A glutamate in a loop of the target stands out at this site, because side chains from two of the antibody's heavy-chain loops converge on it. The target is a bacterial DUF5666 domain-containing protein, and the binder is an antibody Fv. Structures and outcomes here are all computed, so everything said about binding is a prediction and not a measurement.

Target sequence: MQRLTLFAAGLVLSTGALAHHGWSEYQSDKPLDLSGTIEQAGYEQPHGFVRLKTADNKTWLVVLAPPSRMESRGLAREMLKPGQRATVHGYPHRSKSDELRAENITIEGKKTELR

Starting design: VH: EVQLVESGGGLVQPGGSLRLSCAASGFKNQNGNFHWVRQAPGKGLEWVASILPVLKKTYYADSVKGRFTISADTSKNTAYLQMNSLRAEDTAVYYCARREFSPGTSWAYWGQGTLVTVSS VL: DIQMTQSPSSLSASVGDRVTITCRASQSIGNYLAWYQQKPGKAPKLLIYSASKLASGVPSRFSGSRSGTDFTLTISSLQPEDFATYYCQQNYGLPFTFGQGTKVEIK

The two are predicted to dock like this:
């Protein structure tokens, strides 16, 4: 069972404190894919974000990873510029209809894992 | 022109409460993050709390968790630190700090500090 | 928690001396390291961000470097106005932590 990778049953759950503090507010059973244009970005510890305008003219607040994780995975500050096209896979907030926490973000064909 | 101004410090008995304010002016970002750092007399710097108004997230040092509450009023570009159940070891100058727009994640702007003295 | 061990605790030097202050992180923090200067009765002032980048308006005699988890602040030619206490700070992860400080006294 251990070799088959799971567990404890479903336990393989979270990656420590950040998962503990950040993901419980989001609907992990209802993933969404959003594509749009970045209107604004934040790139400061302990969390980054983008405001992403989608084709239906809705602006989403997309919660990203800490800058330290984004940098180590190849997502630099300058890639998150206003006007940049991006695609995000993530989970909507349980109570906020315009907020999503990203599991990954794709810019110019490059996918960055954020979890 | 860019300024952070703390206020609300003073003398208080152990177990008492104080509310600190940090008013930001001249910043381009009205939704910027605020950080509180304290310095006990003759001692080093200790991070206390942070607020990320856009994400609506708050973080606390273990030494103050459960006793201190950070909040922000983005319409006034002002952060607050509500300090309850104060102890002698909370005696310090309290600074607020913010990141500059360009440089990494480091804090380029600091207020002048406000002194909190917790004494019988 | 990430501990920042700063050394020395204090030093005395003459105007014109090269001064070196070190800071060691208890784990890898990449370049998420800042240096601050603090004069008596004043707020800290950012000198160096991202381990080696000079903050706006800071004289070029200040420099920062990194080797693994060891970080160095260098003042190439100490000036009278450099009498101060210097702190390193990691902003890699919570809680954000500071070194204990290095007091630089001018002889």
């Amino acid at each position: 069972m251990q070799r088959l990778t799971l567990f404890a049953a479903g336990l393989v759950l979270s990656t420590g404190a950040l998962a503990h503090h950040g993901w419980s507010e989001y609907q992990s059973d209802k993933p969404l894919d959003l594509s749009g244009t970045i209107e604004q970005a934040g790139y400061e510890q302990p969390h980054g974000f983008v405001r992403l305008k989608t084709a239906d003219n809705k602006t989403w607040l997309v919660v990203l990873a800490p800058p330290s994780r984004m940098e180590s995975r190849g997502l630099a500050r300058e890639m998150l510029k206003p006007g940049q096209r991006a695609t995000v896979h993530g989970y909507p907030h349980r109570s906020k209809s315009d907020e999503l926490r990203a599991e990954n973000i794709t810019i110019e064909g490059k996918k960055t894992e954020l979890r | 022109e860019v300024q952070l101004v703390e206020s609300g410090g003073g003398l208080v008995q152990p177990g008492g409460s104080l509310r600190l304010s940090c008013a930001a002016s001249g910043f381009k970002n009205q939704n910027g993050n605020f950080h509180w750092v304290r310095q006990a007399p003759g001692k080093g710097l200790e991070w206390v709390a942070s607020i990320l108004p856009v994400l609506k997230k708050t973080y606390y040092a273990d030494s103050v968790k459960g006793r201190f509450t950070i909040s922000a009023d983005t319409s006034k570009n002002t952060a607050y630190l509500q300090m309850n159940s104060l102890r002698a070891e909370d005696t310090a100058v309290y600074y607020c700090a913010r990141r500059e727009f360009s440089p990494g994640t480091s804090w380029a702007y600091w207020g002048q500090g406000t002194l909190v003295t917790v004494s019988s | 928690d990430i501990q920042m061990t700063q050394s020395p605790s204090s030093l005395s030097a003459s105007v014109g001396d090269r001064v070196t202050i070190t800071c060691r992180a208890s784990q890898s923090i990449g370049n998420y390291l800042a240096w601050y200067q603090q004069k008596p009765g004043k707020a800290p002032k950012l000198l160096i961000y991202s381990a080696s980048k000079l903050a706006s308006g800071v004289p070029s005699r200040f420099s920062g470097s990194r080797s693994g988890t060891d970080f160095t602040l260098t003042i190439s030619s100490l000036q009278p106005e450099d009498f101060a206490t210097y702190y390193c700070q990691q902003n890699y992860g919570l809680p954000f932590t500071f070194g204990q400080g290095t007091k630089v006294e001018i002889k």

Numbering runs sequentially along each chain, without an antibody numbering scheme. Antibody residues are marked heavy or light, and all others belong to the target.

That glutamate is Glu44. It forms a salt bridge with heavy Arg99 and hydrogen bonds with heavy Asn33 and heavy His35. Its loop continues through Gln45, Pro46 and His47, with CDR-L3 lying against the first two. On one side, CDR-H2 covers the strand residues Phe49 and Leu61. On the other, light Tyr32 meets a helix bearing Pro67, Ser68 and Glu71.

The first candidate combines heavy L55F, heavy G104R and light G93A, and is predicted to bind far worse than the start. Heavy Leu55 in CDR-H2 had rested against His47, Phe49 and Leu61, the backbone of heavy Gly104 in CDR-H3 had hydrogen bonded to Arg77, and light Gly93 in CDR-L3 had only grazed Gln45. The variant cannot be placed reliably, so its contacts are unknown. A phenyl ring might crowd the leucine's site, and an arginine might repel Arg77, but no single mutation can be blamed.

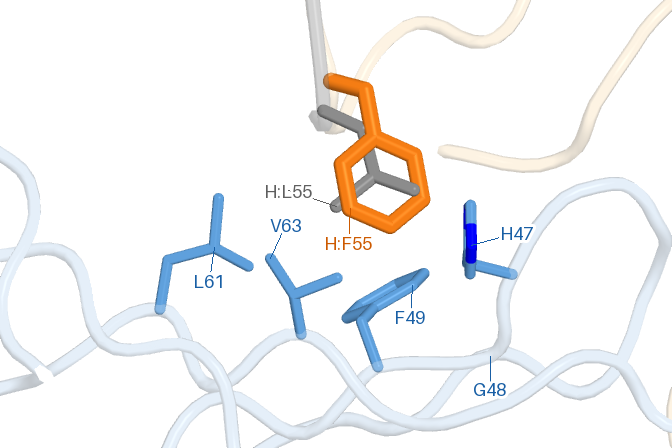
Heavy L55F near target His47, Phe49 and Leu61, with the old side chain in gray, the new one in orange and target residues in blue. Dashes in these pictures mark polar contacts in a single prediction; the text goes by what most predictions agree on, which may be fewer bonds.

With heavy N33H, K56E and T105D together, predicted affinity decreases. Heavy Asn33 in CDR-H1 and heavy Thr105 in CDR-H3 both touched Glu44, while heavy Lys56 in CDR-H2 brushed Lys96. No dependable pose emerges. An aspartate beside Glu44 could bring charge repulsion, although the effects of these mutations cannot be separated here.

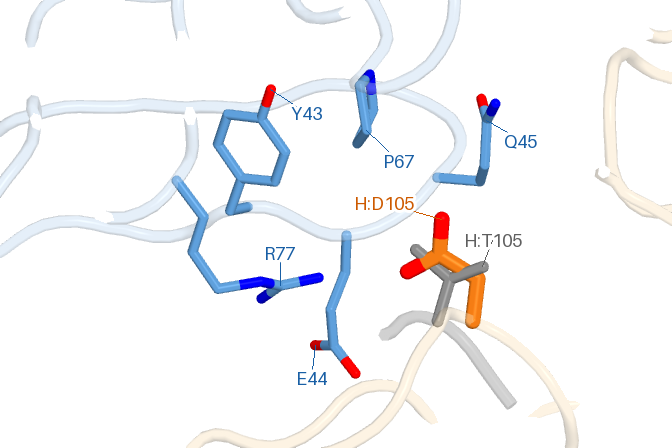
Heavy T105D with target Glu44, Gln45 and Arg77.

Heavy P103M, in CDR-H3, is predicted to be harmful. The proline had no lasting contact with the target and the variant's placement is uncertain, so contacts do not explain this. Proline restricts the backbone, and it may help hold the loop in shape.

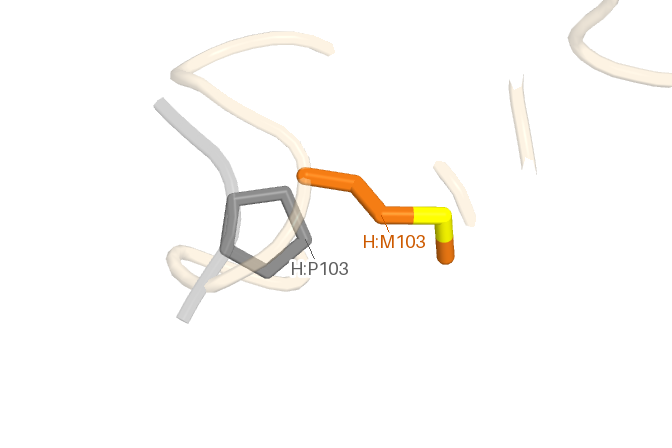
Heavy P103M, with no target residue close enough to be drawn.

Next comes heavy L52Q in CDR-H2, and the modelled interface improves. The leucine lay against Pro46. Glutamine keeps that contact, extends to His47 and hydrogen bonds to its backbone. Loops often leave backbone groups exposed, and a slim side chain with an amide tip seems well suited to pairing with one while still covering the proline.

The neighbors adjust as well. Heavy Asn33 gains a hydrogen bond to the Gln45 backbone, and heavy Lys57 now bonds to Tyr26 and touches Val63. In exchange, heavy His35 loses its bond to Glu44, heavy Val54 leaves Leu61, and light Tyr32 leaves Gln45. This becomes the best design so far, and L52Q is carried forward.

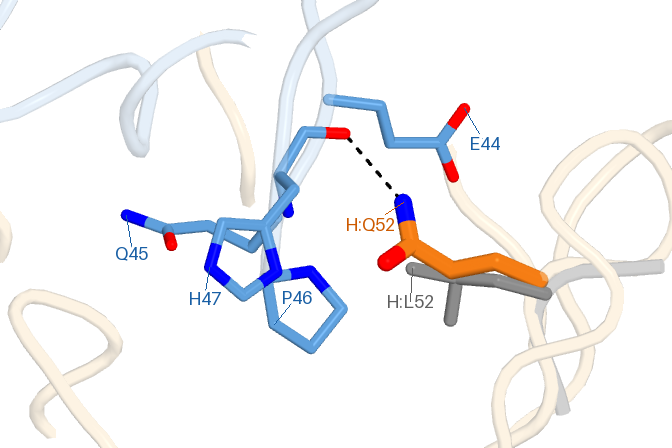
Heavy L52Q beside the target loop from Glu44 to His47.

On that background, heavy N33Y is predicted to bind much worse. The asparagine had been hydrogen bonding to the Gln45 backbone, and with tyrosine there is no trustworthy pose. A large ring probably does not fit so close to the target loop.

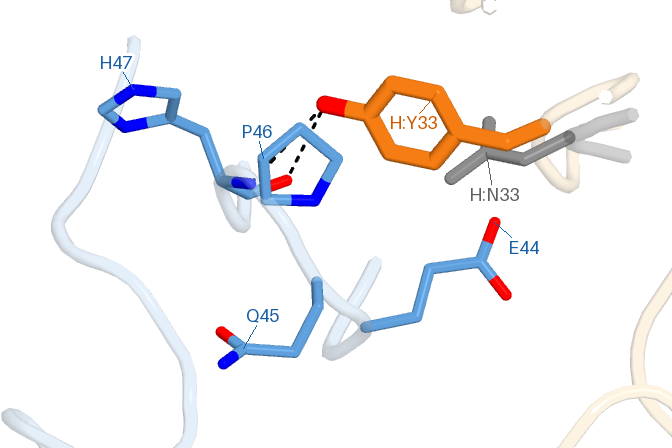
Heavy N33Y with target Glu44, Gln45, Pro46 and His47.

Reversing a charge in CDR-H2 with heavy K57E makes predicted affinity decrease sharply. The lysine formed salt bridges with Glu25 and Glu99, hydrogen bonded to Tyr26 and lay against Val63. The variant has no settled placement, but the likely trouble is that a carboxylate now faces an acidic patch.

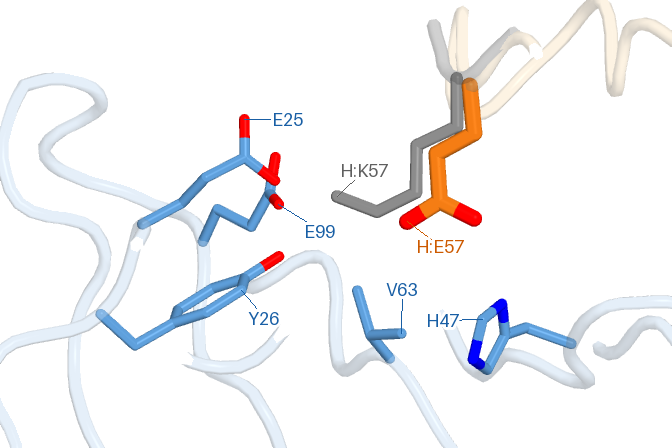
Heavy K57E laid onto the earlier design's pose, with target Glu25, Tyr26, Val63 and Glu99.

A candidate carrying heavy N33T, heavy K57E and light Y32W is predicted to bind worse. The pose shifts, and heavy Glu57 contacts His21 and His47 in place of the lysine's acidic partners. Heavy Gln52 and heavy Tyr59 both lose hold of His47, though heavy Val54 regains Leu61. Heavy Thr33 keeps the bond to the Gln45 backbone and also bonds to Glu44. In CDR-L1, light Trp32 retains the tyrosine's contacts with Pro67, Ser68 and Glu71, but not its backbone hydrogen bonds. Given its result alone, K57E is the likeliest culprit, and the other mutations remain hard to judge.

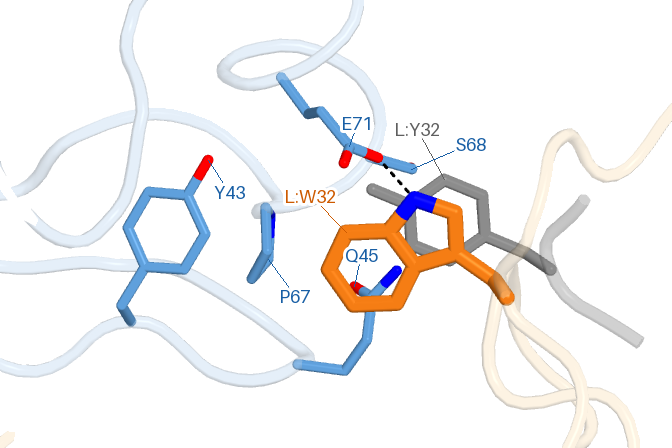
Light Y32W with target Gln45, Pro67, Ser68 and Glu71.

With heavy L55P, the modelled interface deteriorates badly. The leucine covered Phe49, Leu61 and Val63, a hydrophobic patch on the target's strands, and the variant cannot be positioned with any certainty. Proline has less reach and constrains the backbone, so it may both uncover the patch and distort CDR-H2.

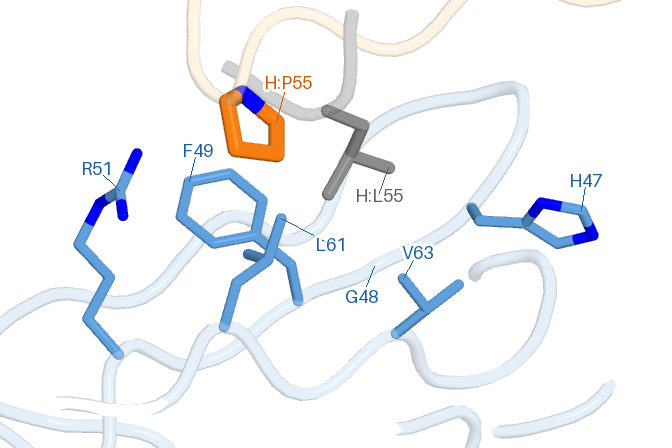
Heavy L55P with target Phe49, Leu61 and Val63.

Heavy Q52W is predicted to be very harmful, and it yields no reliable pose. The glutamine fitted against Pro46 and His47 and bonded to the His47 backbone. A rigid indole is probably too bulky for that space and unable to reproduce the amide's geometry.

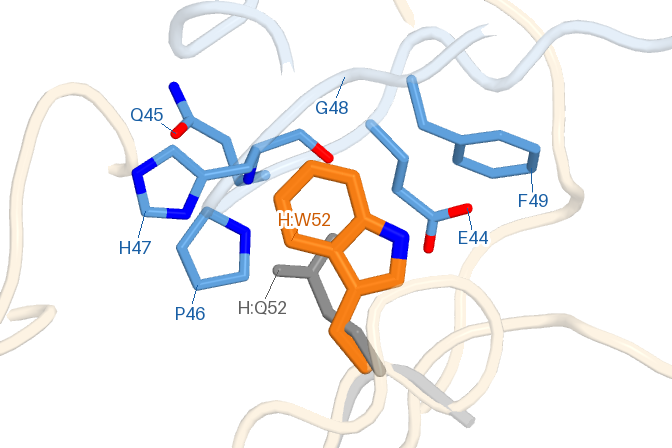
Heavy Q52W laid onto the earlier design's pose, with target Pro46, His47 and Phe49.

When heavy K56E is made alone, predicted affinity increases. The lysine had only fleeting contact with Lys96, a residue of like charge, whereas glutamate forms a salt bridge with it. That plausibly outweighs the loss of light Tyr32's hydrogen bond to the Ser68 backbone. It also suggests that the second candidate, which included K56E, suffered from its other mutations. The best design so far now carries heavy L52Q and K56E.

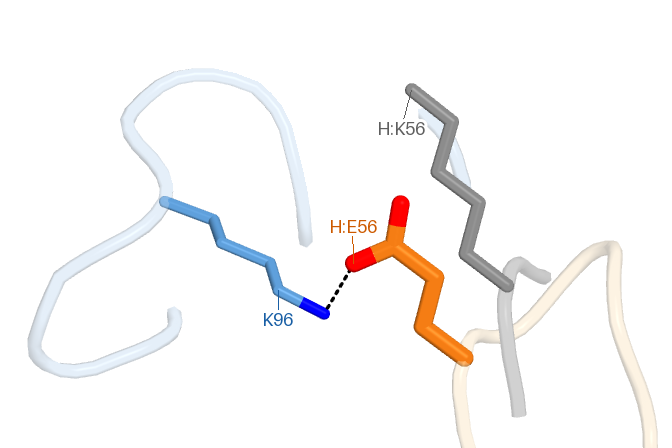
Heavy K56E and target Lys96.

Heavy K57E, tried on this new background, is predicted to bind far worse. The lysine's contacts with Glu25, Tyr26 and Val63 give way to glutamate contacts with His20, His21 and His47. As the pose shifts, heavy Leu55 picks up His21, but heavy Gln52 comes away from Pro46 and His47, and heavy Asn33 loses its bond to Glu44. New hydrogen bonds evidently need not make up for a disturbed core. The same substitution has opposite predicted effects at heavy 56 and 57, most likely because these neighbors face opposite charges.

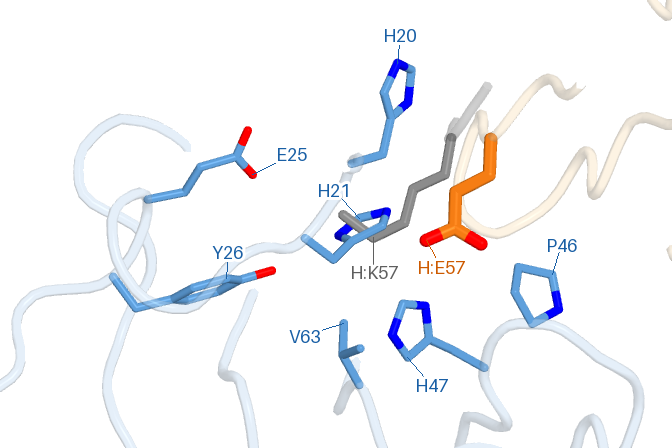
Heavy K57E with target His20, His21, Glu25, Tyr26 and His47.

The modelled interface deteriorates with light Y32L. Tyrosine lay against Pro67 and Ser68 and hydrogen bonded to Glu71 and the Pro67 backbone. Leucine retains only the contact with Ser68. This helix appears to prefer a broad ring with a hydrogen bond donor, and leucine offers neither.

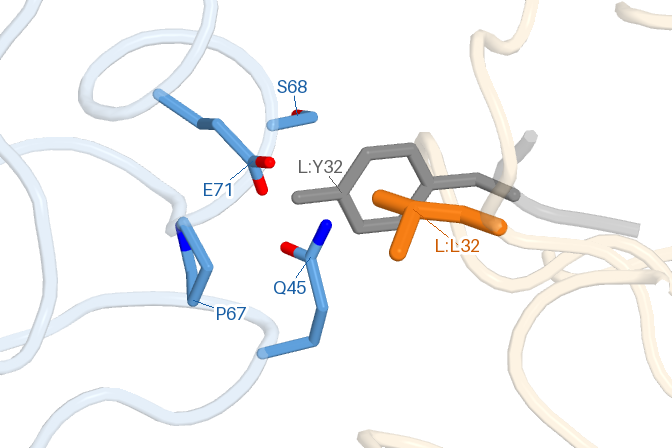
Light Y32L with target Pro67, Ser68 and Glu71.

Heavy N33T by itself is predicted to be harmless, with no clear gain. Threonine keeps the hydrogen bond to Glu44 and drops the one to the Gln45 backbone, while the backbone of heavy Pro103 picks up a bond to Arg77. A small hydroxyl side chain seems an adequate substitute for the amide. The best design so far is unchanged and keeps its asparagine.

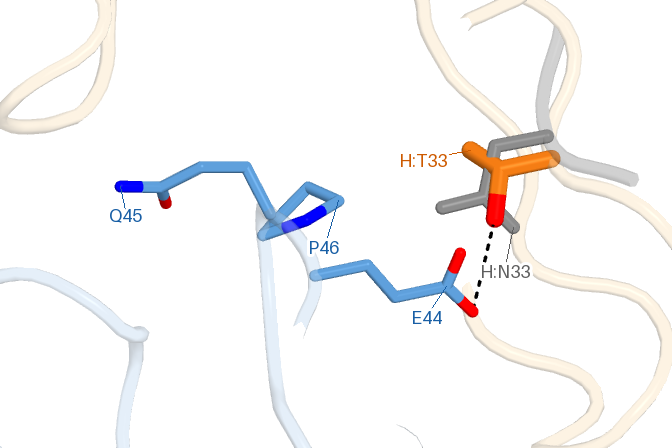
Heavy N33T with target Glu44, Gln45 and Pro46.

Combining heavy V54I, heavy L55R and light Y32L brings a large decrease in predicted affinity, with no credible pose. Heavy Val54 had shared the Phe49 and Leu61 patch with heavy Leu55, and light Tyr32 had held the helix. Y32L is already unfavorable alone, and arginine would put a charge on a hydrophobic surface. The contribution of V54I is unknown.

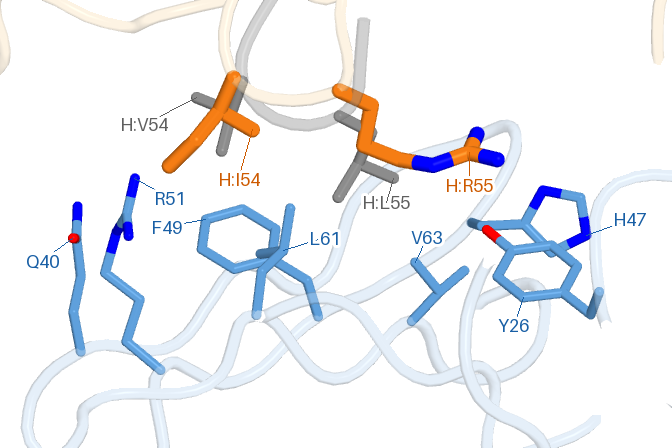
Heavy L55R and V54I with target Phe49, Arg51, Leu61 and Val63.

The candidate with heavy N33S, Q52L and V54I is predicted to bind much worse. These positions had contacted Glu44 and Gln45, Pro46 and His47, and Phe49 and Leu61, respectively, and the new arrangement is unresolved. Returning to leucine removes the amide that bonded to the His47 backbone, which probably accounts for part of the loss. Serine and isoleucine are never tested alone, so their shares are unclear.

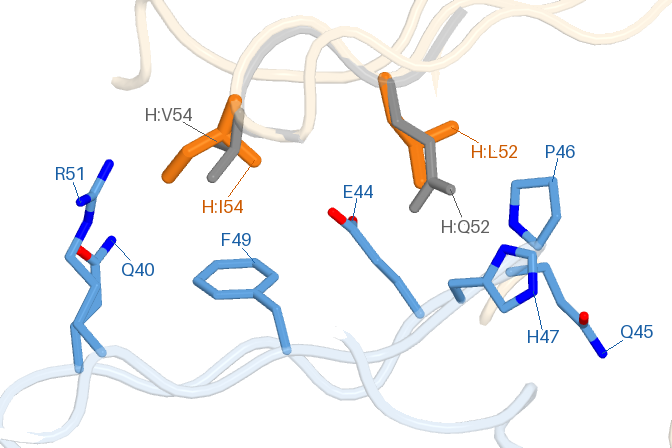
Heavy Q52L and V54I with target Pro46, His47 and Phe49.

Heavy N33T, heavy G104S and light Y32W together are predicted to be helpful. Heavy Thr33 again bonds to Glu44 without the Gln45 backbone bond, and heavy Ser104 only skims Arg77, as the glycine did by this stage. Light Trp32 gives up the bond to the Pro67 backbone but keeps the one to Glu71, and its larger ring spans Gln45, Pro67, Ser68 and Glu71. Since N33T alone was neutral, the broader coverage by tryptophan is an attractive explanation, but no variant separates it from G104S or from a joint effect. All three mutations are kept.

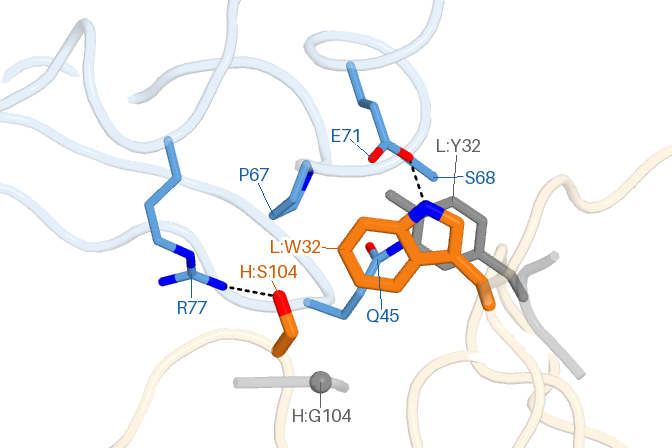
Light Y32W and heavy G104S with target Gln45, Pro67, Ser68, Glu71 and Arg77.

That candidate is the best design overall, carrying heavy N33T, L52Q, K56E and G104S along with light Y32W. It is predicted to bind far better than the start, although its modelled interface is only moderately confident.

Final design: VH: EVQLVESGGGLVQPGGSLRLSCAASGFKNQNGTFHWVRQAPGKGLEWVASIQPVLEKTYYADSVKGRFTISADTSKNTAYLQMNSLRAEDTAVYYCARREFSPSTSWAYWGQGTLVTVSS VL: DIQMTQSPSSLSASVGDRVTITCRASQSIGNWLAWYQQKPGKAPKLLIYSASKLASGVPSRFSGSRSGTDFTLTISSLQPEDFATYYCQQNYGLPFTFGQGTKVEIK

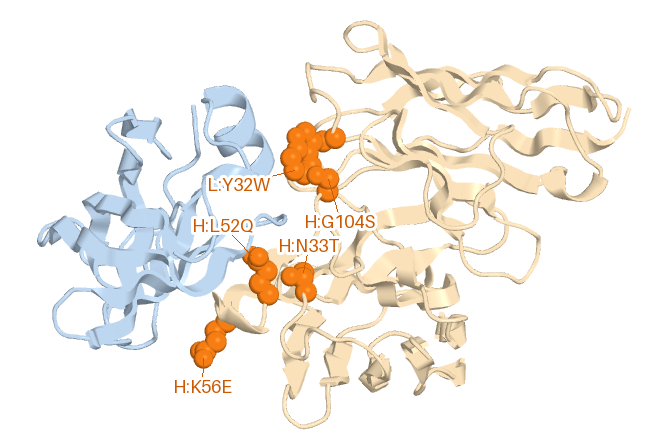
The whole final complex, with the target in pale blue, the binder in pale orange and side chains that differ from the start as orange spheres.

For this target, the predictions favor a close fit around the loop from Glu44 to His47. That means a small hydrogen bond donor such as asparagine or threonine at heavy 33, and glutamine at heavy 52 to reach the His47 backbone. Heavy Arg99 pairs with Glu44, while heavy Tyr59 and light Asn91, Tyr92, Leu94 and Phe96 line the rest of the loop, though none of these is tested by mutation.

Around that loop, the predictions favor aliphatic side chains at heavy 54 and 55 over Phe49, Leu61 and Val63, an acid at heavy 56 for Lys96, and lysine at heavy 57 for Glu25 and Tyr26. Light 32 does best with an aromatic ring that can donate a hydrogen bond to Glu71. The changes they disfavor are bulky rings at heavy 33 or 52, proline at heavy 55, glutamate at heavy 57, leucine at light 32, and methionine in place of heavy Pro103.